# Nanobody recognition of sporulation protein YabP

The target was sporulation protein YabP from a Clostridiales bacterium.

Target sequence: MNTENIKEHSISLKDRSKAALSGILSIDGFDENNIVMRTCNGGLTIQGSGLHIDRFDSVTGDMTISGTVDAIVYFEVRKSGKKTLFGGKRG

Starting nanobody, numbered sequentially along the chain: QVQLVESGGGLVQAGGSLRLSCAASGITFSITGVGWYRQAPGKERELVAGIDLGTGFIYYADSVKGRFTISRDNAKNTVYLQMNSLKPEDTAVYYCAARVYLGGYLIYWGQGTQVTVSS

Computed backbone of the complex, before any changes:
Amino acid sequence: MNTENIKEHSISLKDRSKAALSGILSIDGFDENNIVMRTCNGGLTIQGSGLHIDRFDSVTGDMTISGTVDAIVYFEVRKSGKKTLFGGKRG
Amino acid sequence: QVQLVESGGGLVQAGGSLRLSCAASGITFSITGVGWYRQAPGKERELVAGIDLGTGFIYYADSVKGRFTISRDNAKNTVYLQMNSLKPEDTAVYYCAARVYLGGYLIYWGQGTQVTVSS
């Protein structure tokens, strides 16, 4: 089977220190205190201290994060029906 | 609608190098990310390296950091995996996969290329 769908986003947080995420489409910015991401279901910021992206699969959208998590914050993005020039956004 | 073909595998002595290619055809302007994976006999498939083509974010597994480099040639619709300082434990079938946006996010897999590292 050569095709799969990415339709769902999830986050599972263990002990406020390990997070497993799915449906992650891009990492817009990160440092030890903030990881700003796009998901298939909206924008997401994880806030904390000592944050590290331990694994990010840019194809499947699976991610793991470690550190101390203080907040998980979703925000609105416009992600509907844009069908053009994805490869050209880099300018 | 997207086809991926891996090449560049083979037999190499430990310490040697190989360059894998993942050539994409079809609706390639919609590819948003590419990853290299490997699967050794009796083991689960693991992500080796990946690139987000939008932001340029690159991931490497700890076991290959400093030895493997992912890169791309947009003119050829090809993503490469340069594998240096190869070890017998790098022996596996290597697969590429691409994430494609076509009104939703779809994943396409290549058929794989064998890499065998002898001591």

All structures and binding outcomes described here were predicted, and none was measured.

## 1. T55S, Y59T and Y105H

In the binder's CDR2, Thr55 grazed target Ser26, Ile27 and Asp28, while Tyr59 lay against target Arg55 and Phe56. In CDR3, Tyr105 contacted target Ile6 and Leu25 and paired its backbone with that of Ile6.

The modelled interface improved, and all three changes were kept. Ser55 settled against target Ile27, and Thr59 retained the Arg55 contact while hydrogen-bonding to the Phe56 backbone. His105 preserved tyrosine's contacts and added a backbone hydrogen bond to target Asn5, and binder Asp52 reached Phe56. Smaller polar side chains may have allowed a closer fit, though their contributions could not be separated.

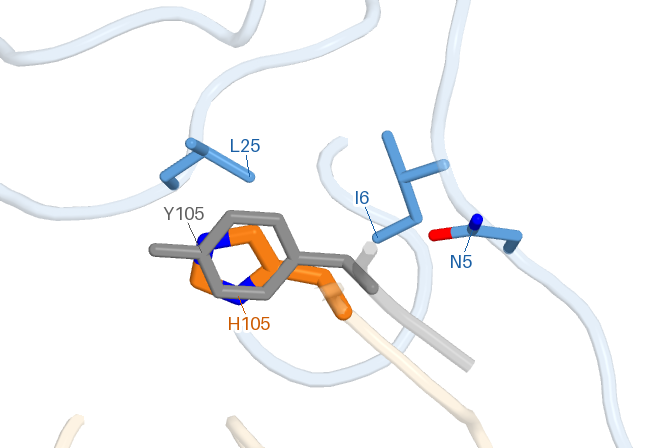
Y105H, with the old side chain in gray, the new one in orange and target Asn5, Ile6 and Leu25 in blue. Each close-up shows one of several predicted models, with close polar atoms joined by dashes; some don't hold up in repeat predictions, and the text doesn't count them.

## 2. I51T, R99M and I107Q

The backbone of binder Ile51 hydrogen-bonded to target Ser58. In CDR3, Arg99 rested on target Ile6, Leu25 and Val59 and bonded to the backbones of Ile24, Leu25 and Ser58. Binder Ile107 contacted Ile6 and Val59 and paired with the target backbone at Thr3 and Glu4.

The variant ranked far worse than the best design so far, and no reliable complex emerged. Methionine cannot donate arginine's hydrogen bonds, but replacing either isoleucine with a polar residue could also have contributed.

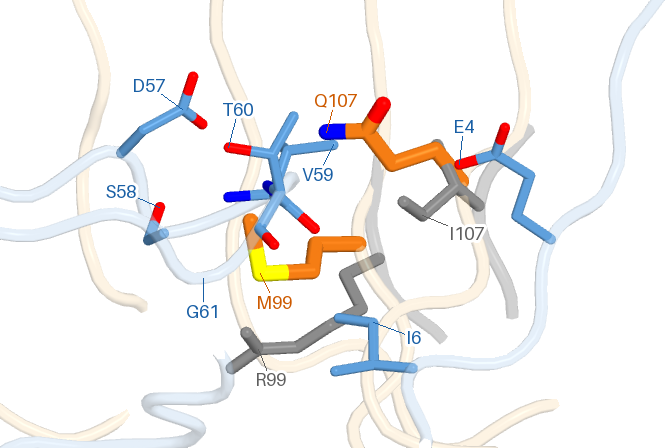
R99M and I107Q, laid onto the earlier pose near target Glu4, Ile6, Ser58 and Val59.

## 3. I51V

This change shortened CDR2's Ile51, whose link to target Ser58 ran through its backbone.

The calculation strongly disfavored it and could not place the binder with confidence. The contacts did not explain this, since valine offers the same backbone. The full isoleucine side chain may have supported the loop from within.

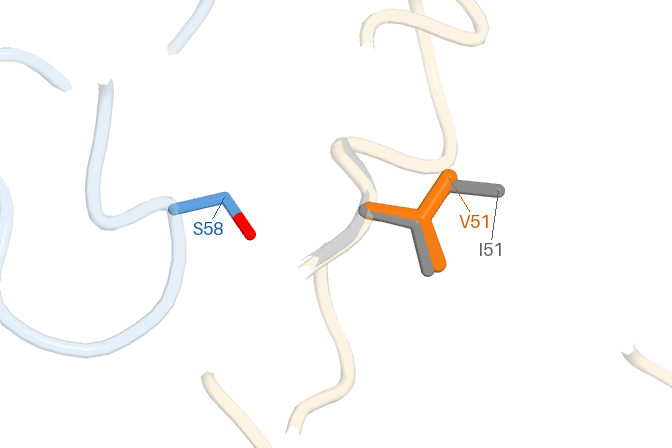
I51V, superimposed on the earlier pose beside target Ser58.

## 4. R99G, G104M and L106M

Within CDR3, Arg99 bridged target Ile6, Leu25 and Val59, Gly104 brushed target Asn5, and Leu106 leaned on target Thr3 and Asn5.

The variant underperformed badly in silico, leaving its binding geometry uncertain. Glycine removed both the packing surface and the hydrogen-bonding tip of Arg99, a plausible cause, although the methionines were not tested separately.

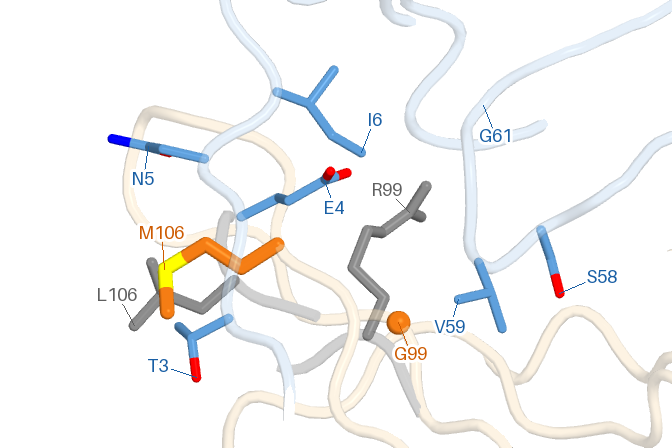
R99G and L106M, laid onto the earlier pose near target Thr3, Asn5, Ile6 and Val59.

## 5. V34Y, F57G and R99I

CDR1's Val34 lay at the edge of target Ser58 and Val59, residues also engaged by binder Arg99. CDR2's Phe57 nestled among target Ile27, Phe30, Ile53 and Phe56.

Together the changes were expected to hurt greatly, and no dependable pose was found. Glycine could not cover that hydrophobic patch, nor could isoleucine replace arginine's polar interactions. Tyrosine's bulk may have added to the difficulty.

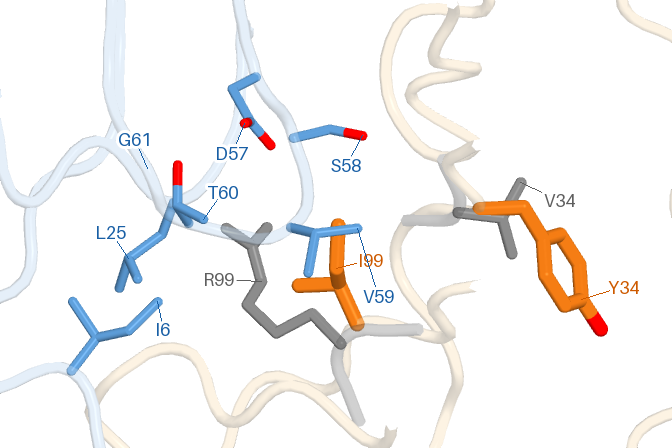
R99I and V34Y, overlaid on the earlier pose with target Ile6, Leu25, Ser58 and Val59.

## 6. G33E, G35L and F57R

CDR1's Gly33 skimmed target Ser58 and Val59, and its neighbor Gly35 just reached Val59. Binder Phe57 covered the target's hydrophobic patch.

This combination ranked far worse, without a credible bound arrangement. Arginine would have brought a charge to a nonpolar surface, and side chains in place of the glycines may have obstructed the target's approach.

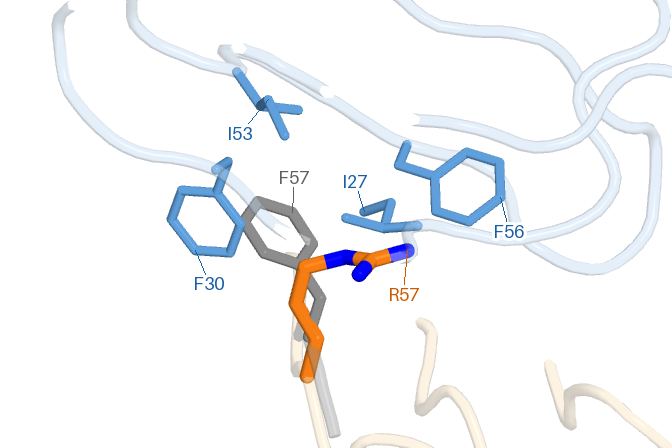
F57R, laid onto the earlier pose among target Ile27, Phe30, Ile53 and Phe56.

## 7. R99I

Only binder Arg99 was replaced, the residue that lay across target Ile6, Leu25 and Val59 while bonding to the nearby backbone.

The change was heavily disfavored by the calculation, and the binder could not be reliably positioned. This change alone thus sufficed for a loss like that of variant 5. A short, branched hydrocarbon apparently could not substitute for arginine's reach and hydrogen bonding.

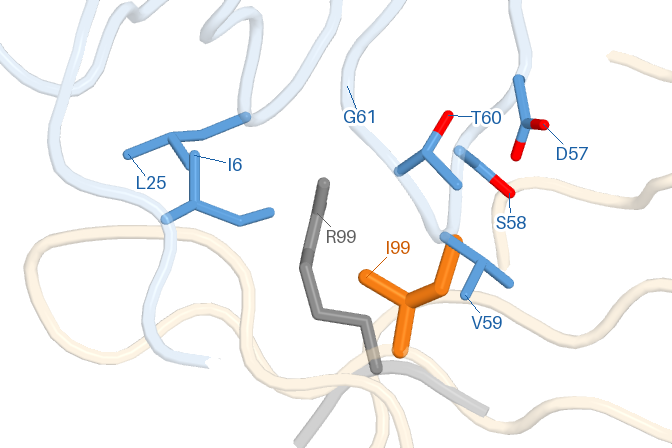
R99I, superimposed on the earlier pose with target Ile6, Leu25, Ser58 and Val59.

## 8. S55G, R99K and G104S

Binder Ser55 touched target Ile27, Arg99 bonded to the target backbone at Ile24, Leu25 and Ser58, and Gly104 lightly met target Asn5.

The variant fell far behind in silico and yielded no trustworthy complex. Lysine keeps the positive charge but lacks the flat guanidinium group that donates hydrogen bonds in several directions. Charge alone may have been insufficient, though the accompanying changes clouded that inference.

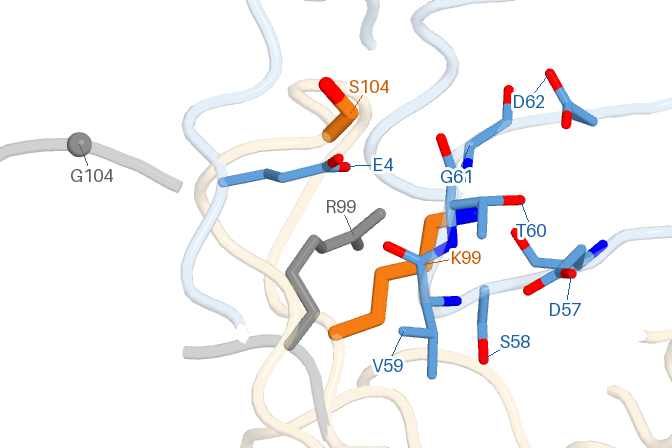
R99K and G104S, laid onto the earlier pose near target Glu4, Asp57, Ser58 and Val59.

## 9. R99K, G104F and Y108V

Binder Arg99, with its bonds to the target backbone, was changed alongside two marginal contacts: Gly104 near target Asn5, and Tyr108 near target Met1, Asn2 and Thr3.

The ranking was much worse and the pose unresolved. Lysine was the change shared with variant 8, which strengthened the suspicion against it without isolating its effect.

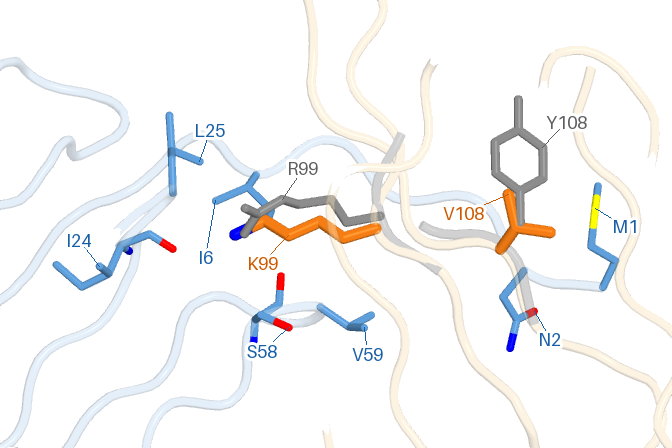
R99K and Y108V, overlaid on the earlier pose with target Met1, Asn2, Leu25 and Ser58.

## 10. V34I, F57Y and R99S

Binder Val34 bordered target Ser58 and Val59, Phe57 occupied the patch around target Phe30, and Arg99 spanned target Ile6, Leu25 and Val59.

The calculation strongly disfavored the set and settled on no convincing pose. Serine's short reach was the likeliest cause, so little could be concluded about the two more conservative changes.

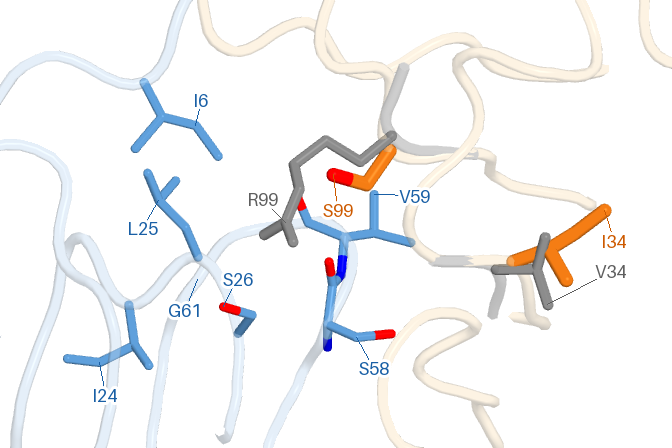
R99S and V34I, laid onto the earlier pose near target Ile6, Leu25, Ser58 and Val59.

## 11. L106K

CDR3's Leu106 rested against Thr3 and Asn5 in the target's N-terminal segment.

Lysine outperformed leucine in silico and was carried forward. It only grazed target Glu4 and Asn5, but binder Trp109 gained backbone pairing with target Met1, and Arg99 exchanged its bond to the target backbone at Ile24 for one at Val59. A flexible, positive side chain may have better suited these polar surroundings near Glu4, although no salt bridge was seen.

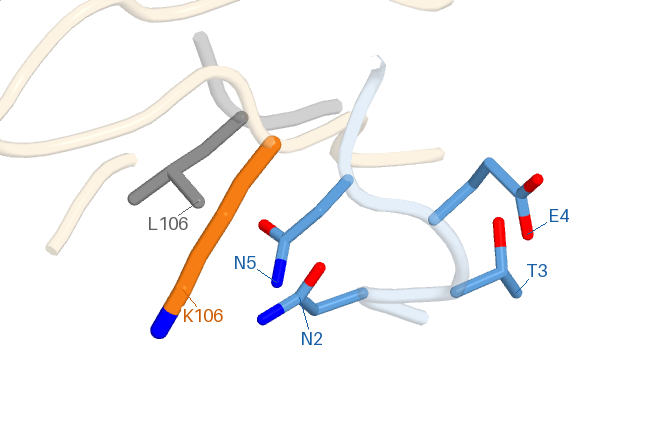
L106K beside target Asn2, Thr3, Glu4 and Asn5.

## 12. D52N, F57L and T59A

All three CDR2 residues met target Phe56: Asp52 lay against it, Phe57 covered it and the surrounding patch, and Thr59 bonded to its backbone while touching target Arg55.

The modelled interface deteriorated sharply. Leu57 and Ala59 made no persistent contact, Asn52 only brushed target Ser58, and binder Ile51 lost its bond to that serine. Removing the aromatic ring and the threonine hydroxyl together probably loosened CDR2, and contacts gained elsewhere did not compensate.

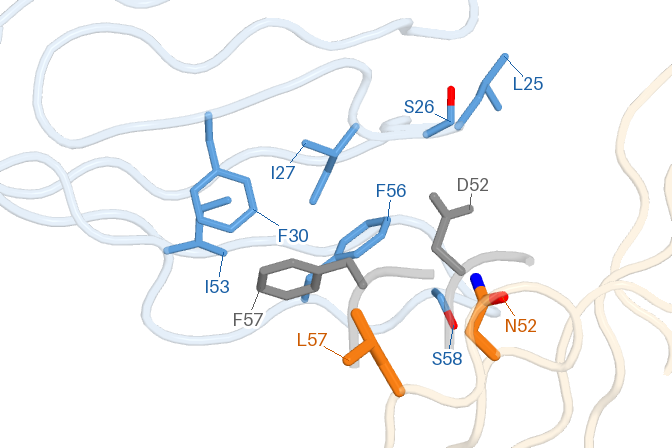
D52N and F57L with target Ile27, Phe30, Ile53, Phe56 and Ser58.

## 13. D52L, S55W and H105N

Binder Asp52 contacted target Phe56, Ser55 met target Ile27, and His105 sat against target Ile6 and Leu25.

The variant ranked far below the best design so far. Yet Leu52 spread across target Ser26, Ile27, Phe56 and Ser58, Trp55 reached target Phe30 and bonded to the Ile27 backbone, and Asn105 kept histidine's contacts. Binder Leu47 and Thr59 lost target Arg55, and Arg99 lost its bond to target Val59. The added bulk may have disturbed the fit, but the contacts did not readily explain so large a decline.

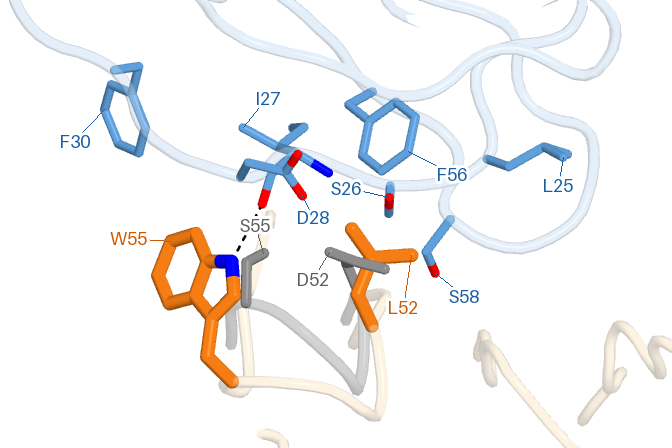
D52L and S55W with target Ser26, Ile27, Phe30, Phe56 and Ser58.

## 14. G54A, L102G and G104E

In the best design so far, CDR2's Gly54 and CDR3's Leu102 and Gly104 had no lasting contact with the target.

The changes were favored by the calculation and were retained. The pose shifted, and Glu104 lay against target Asn5, hydrogen-bonded to it and paired with the Ile6 backbone. Ala54 skimmed target Ser26 and Ile27, while Gly102 stayed clear. Binder Ile31 reached target Phe86, Tyr37 met target Val59, and the Val34 backbone bonded to target Ser58, though the bonds gained in variant 11 disappeared. Glutamate's polar contacts offered one explanation, but altered loop flexibility from the other changes may also have mattered.

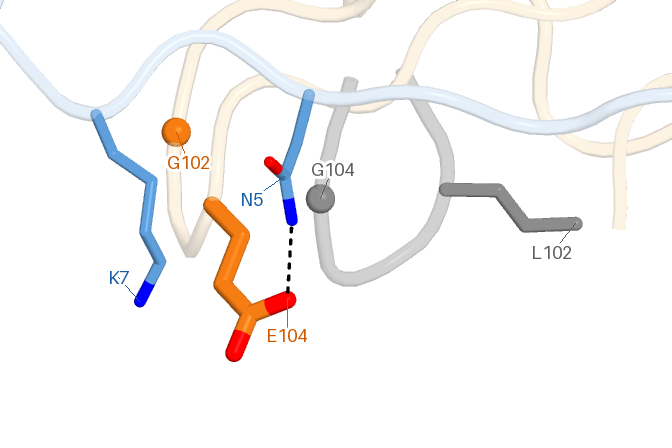
G104E and L102G with target Asn5 and Lys7.

## 15. F29L

CDR1's Phe29 made glancing contact with target Thr84 and Leu85.

The ranking was essentially unchanged, and leucine was not adopted. Leu29 had no regular partner on the target, and binder Val79 lost contact with target Phe86. These peripheral interactions seemed to contribute little.

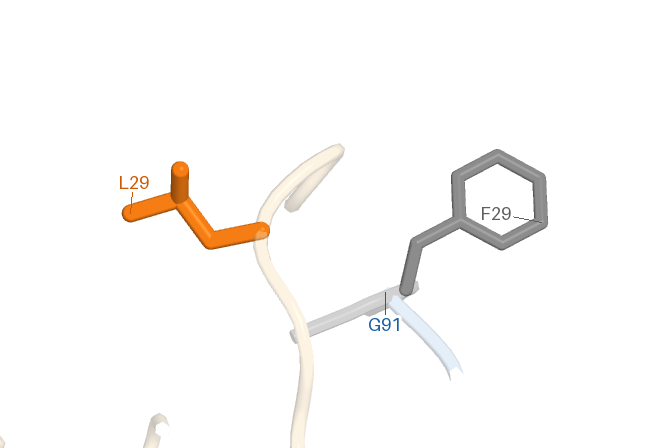
F29L near target Gly91, with the old binder laid onto the new pose.

## 16. L53M, A54S and I107T

Binder Leu53 leaned on target Phe86, and Ala54 bordered target Ser26 and Ile27. Binder Ile107 contacted target Glu4 and Val59 and paired with the Glu4 backbone.

The variant underperformed in silico and was set aside. Ser54 bonded to the Ile27 backbone, and Thr107 still met Val59 and bonded to the Glu4 backbone, but the main-chain pairing was gone. Met53 left Phe86, and binder Val34 lost its bond to target Ser58. The new hydroxyl groups apparently did not repay those losses.

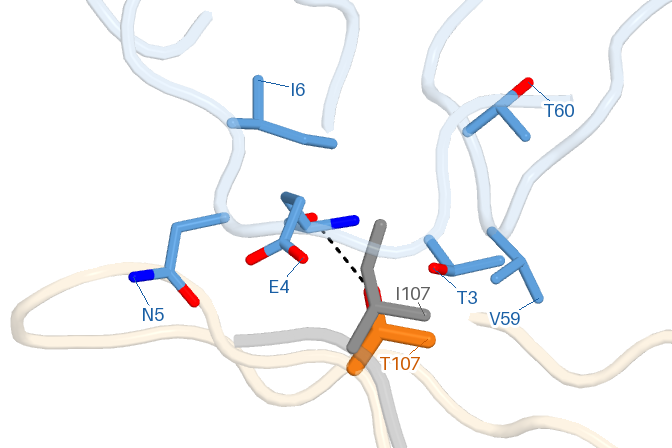
I107T with target Thr3, Glu4, Ile6 and Val59.

## 17. G33L

CDR1's Gly33 sat just within reach of target Ser58 and Val59.

With leucine there, the modelled interface deteriorated greatly. Leu33 contacted Ser58, but the pose moved: binder Ile31 lost target Phe86, Asp52 lost target Ser26, and Val34 lost its bond to target Ser58. Glycine had probably left room for the chains to approach closely.

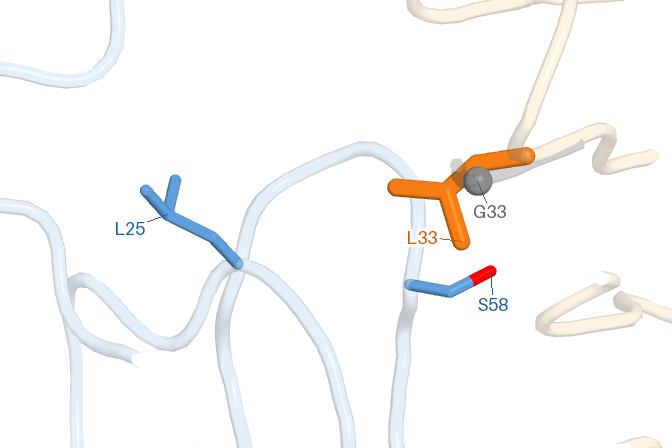
G33L with target Leu25 and Ser58.

## What the predictions favor against YabP

The best design overall was variant 14, which ranked far better than the start and carried G54A, T55S, Y59T, L102G, G104E, Y105H and L106K.

Final sequence: QVQLVESGGGLVQAGGSLRLSCAASGITFSITGVGWYRQAPGKERELVAGIDLASGFITYADSVKGRFTISRDNAKNTVYLQMNSLKPEDTAVYYCAARVYGGEHKIYWGQGTQVTVSS

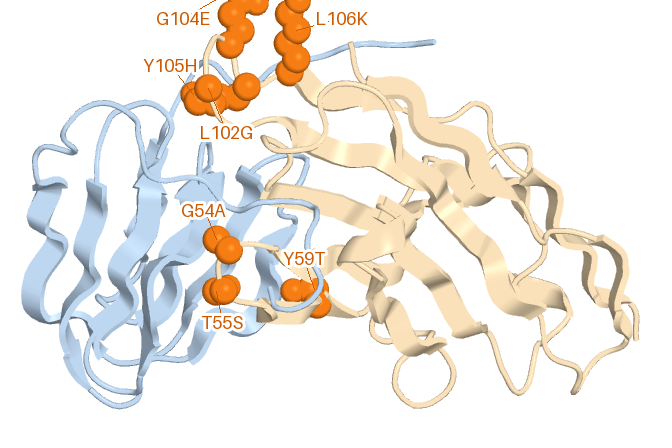
The final complex, with the target in pale blue, the binder in pale orange and side chains that differ from the start as orange spheres.

The predictions favored arginine at binder position 99, lying across target Ile6, Leu25 and Val59 while bonding to the Leu25 and Ser58 backbones. They also favored keeping binder Ile51, and Phe57 on the patch formed by target Ile27, Phe30, Ile53 and Phe56, although Phe57 was never changed alone. Framework Tyr37 and Leu47 held target Asp57, while binder Glu104 and Ile107 paired with the target's N-terminal backbone.

Around this core, the calculation preferred lysine to leucine at position 106. Small hydroxyl-bearing residues at 55 and 59, glutamate at 104 and histidine at 105 were favored within combinations.

The changes to avoid, by these predictions, were replacing Arg99, shortening Ile51 and putting bulk at Gly33. Combinations that removed Phe57 or Ile107, or that placed leucine at 52 with tryptophan at 55, were also expected to hurt, even when they created new contacts.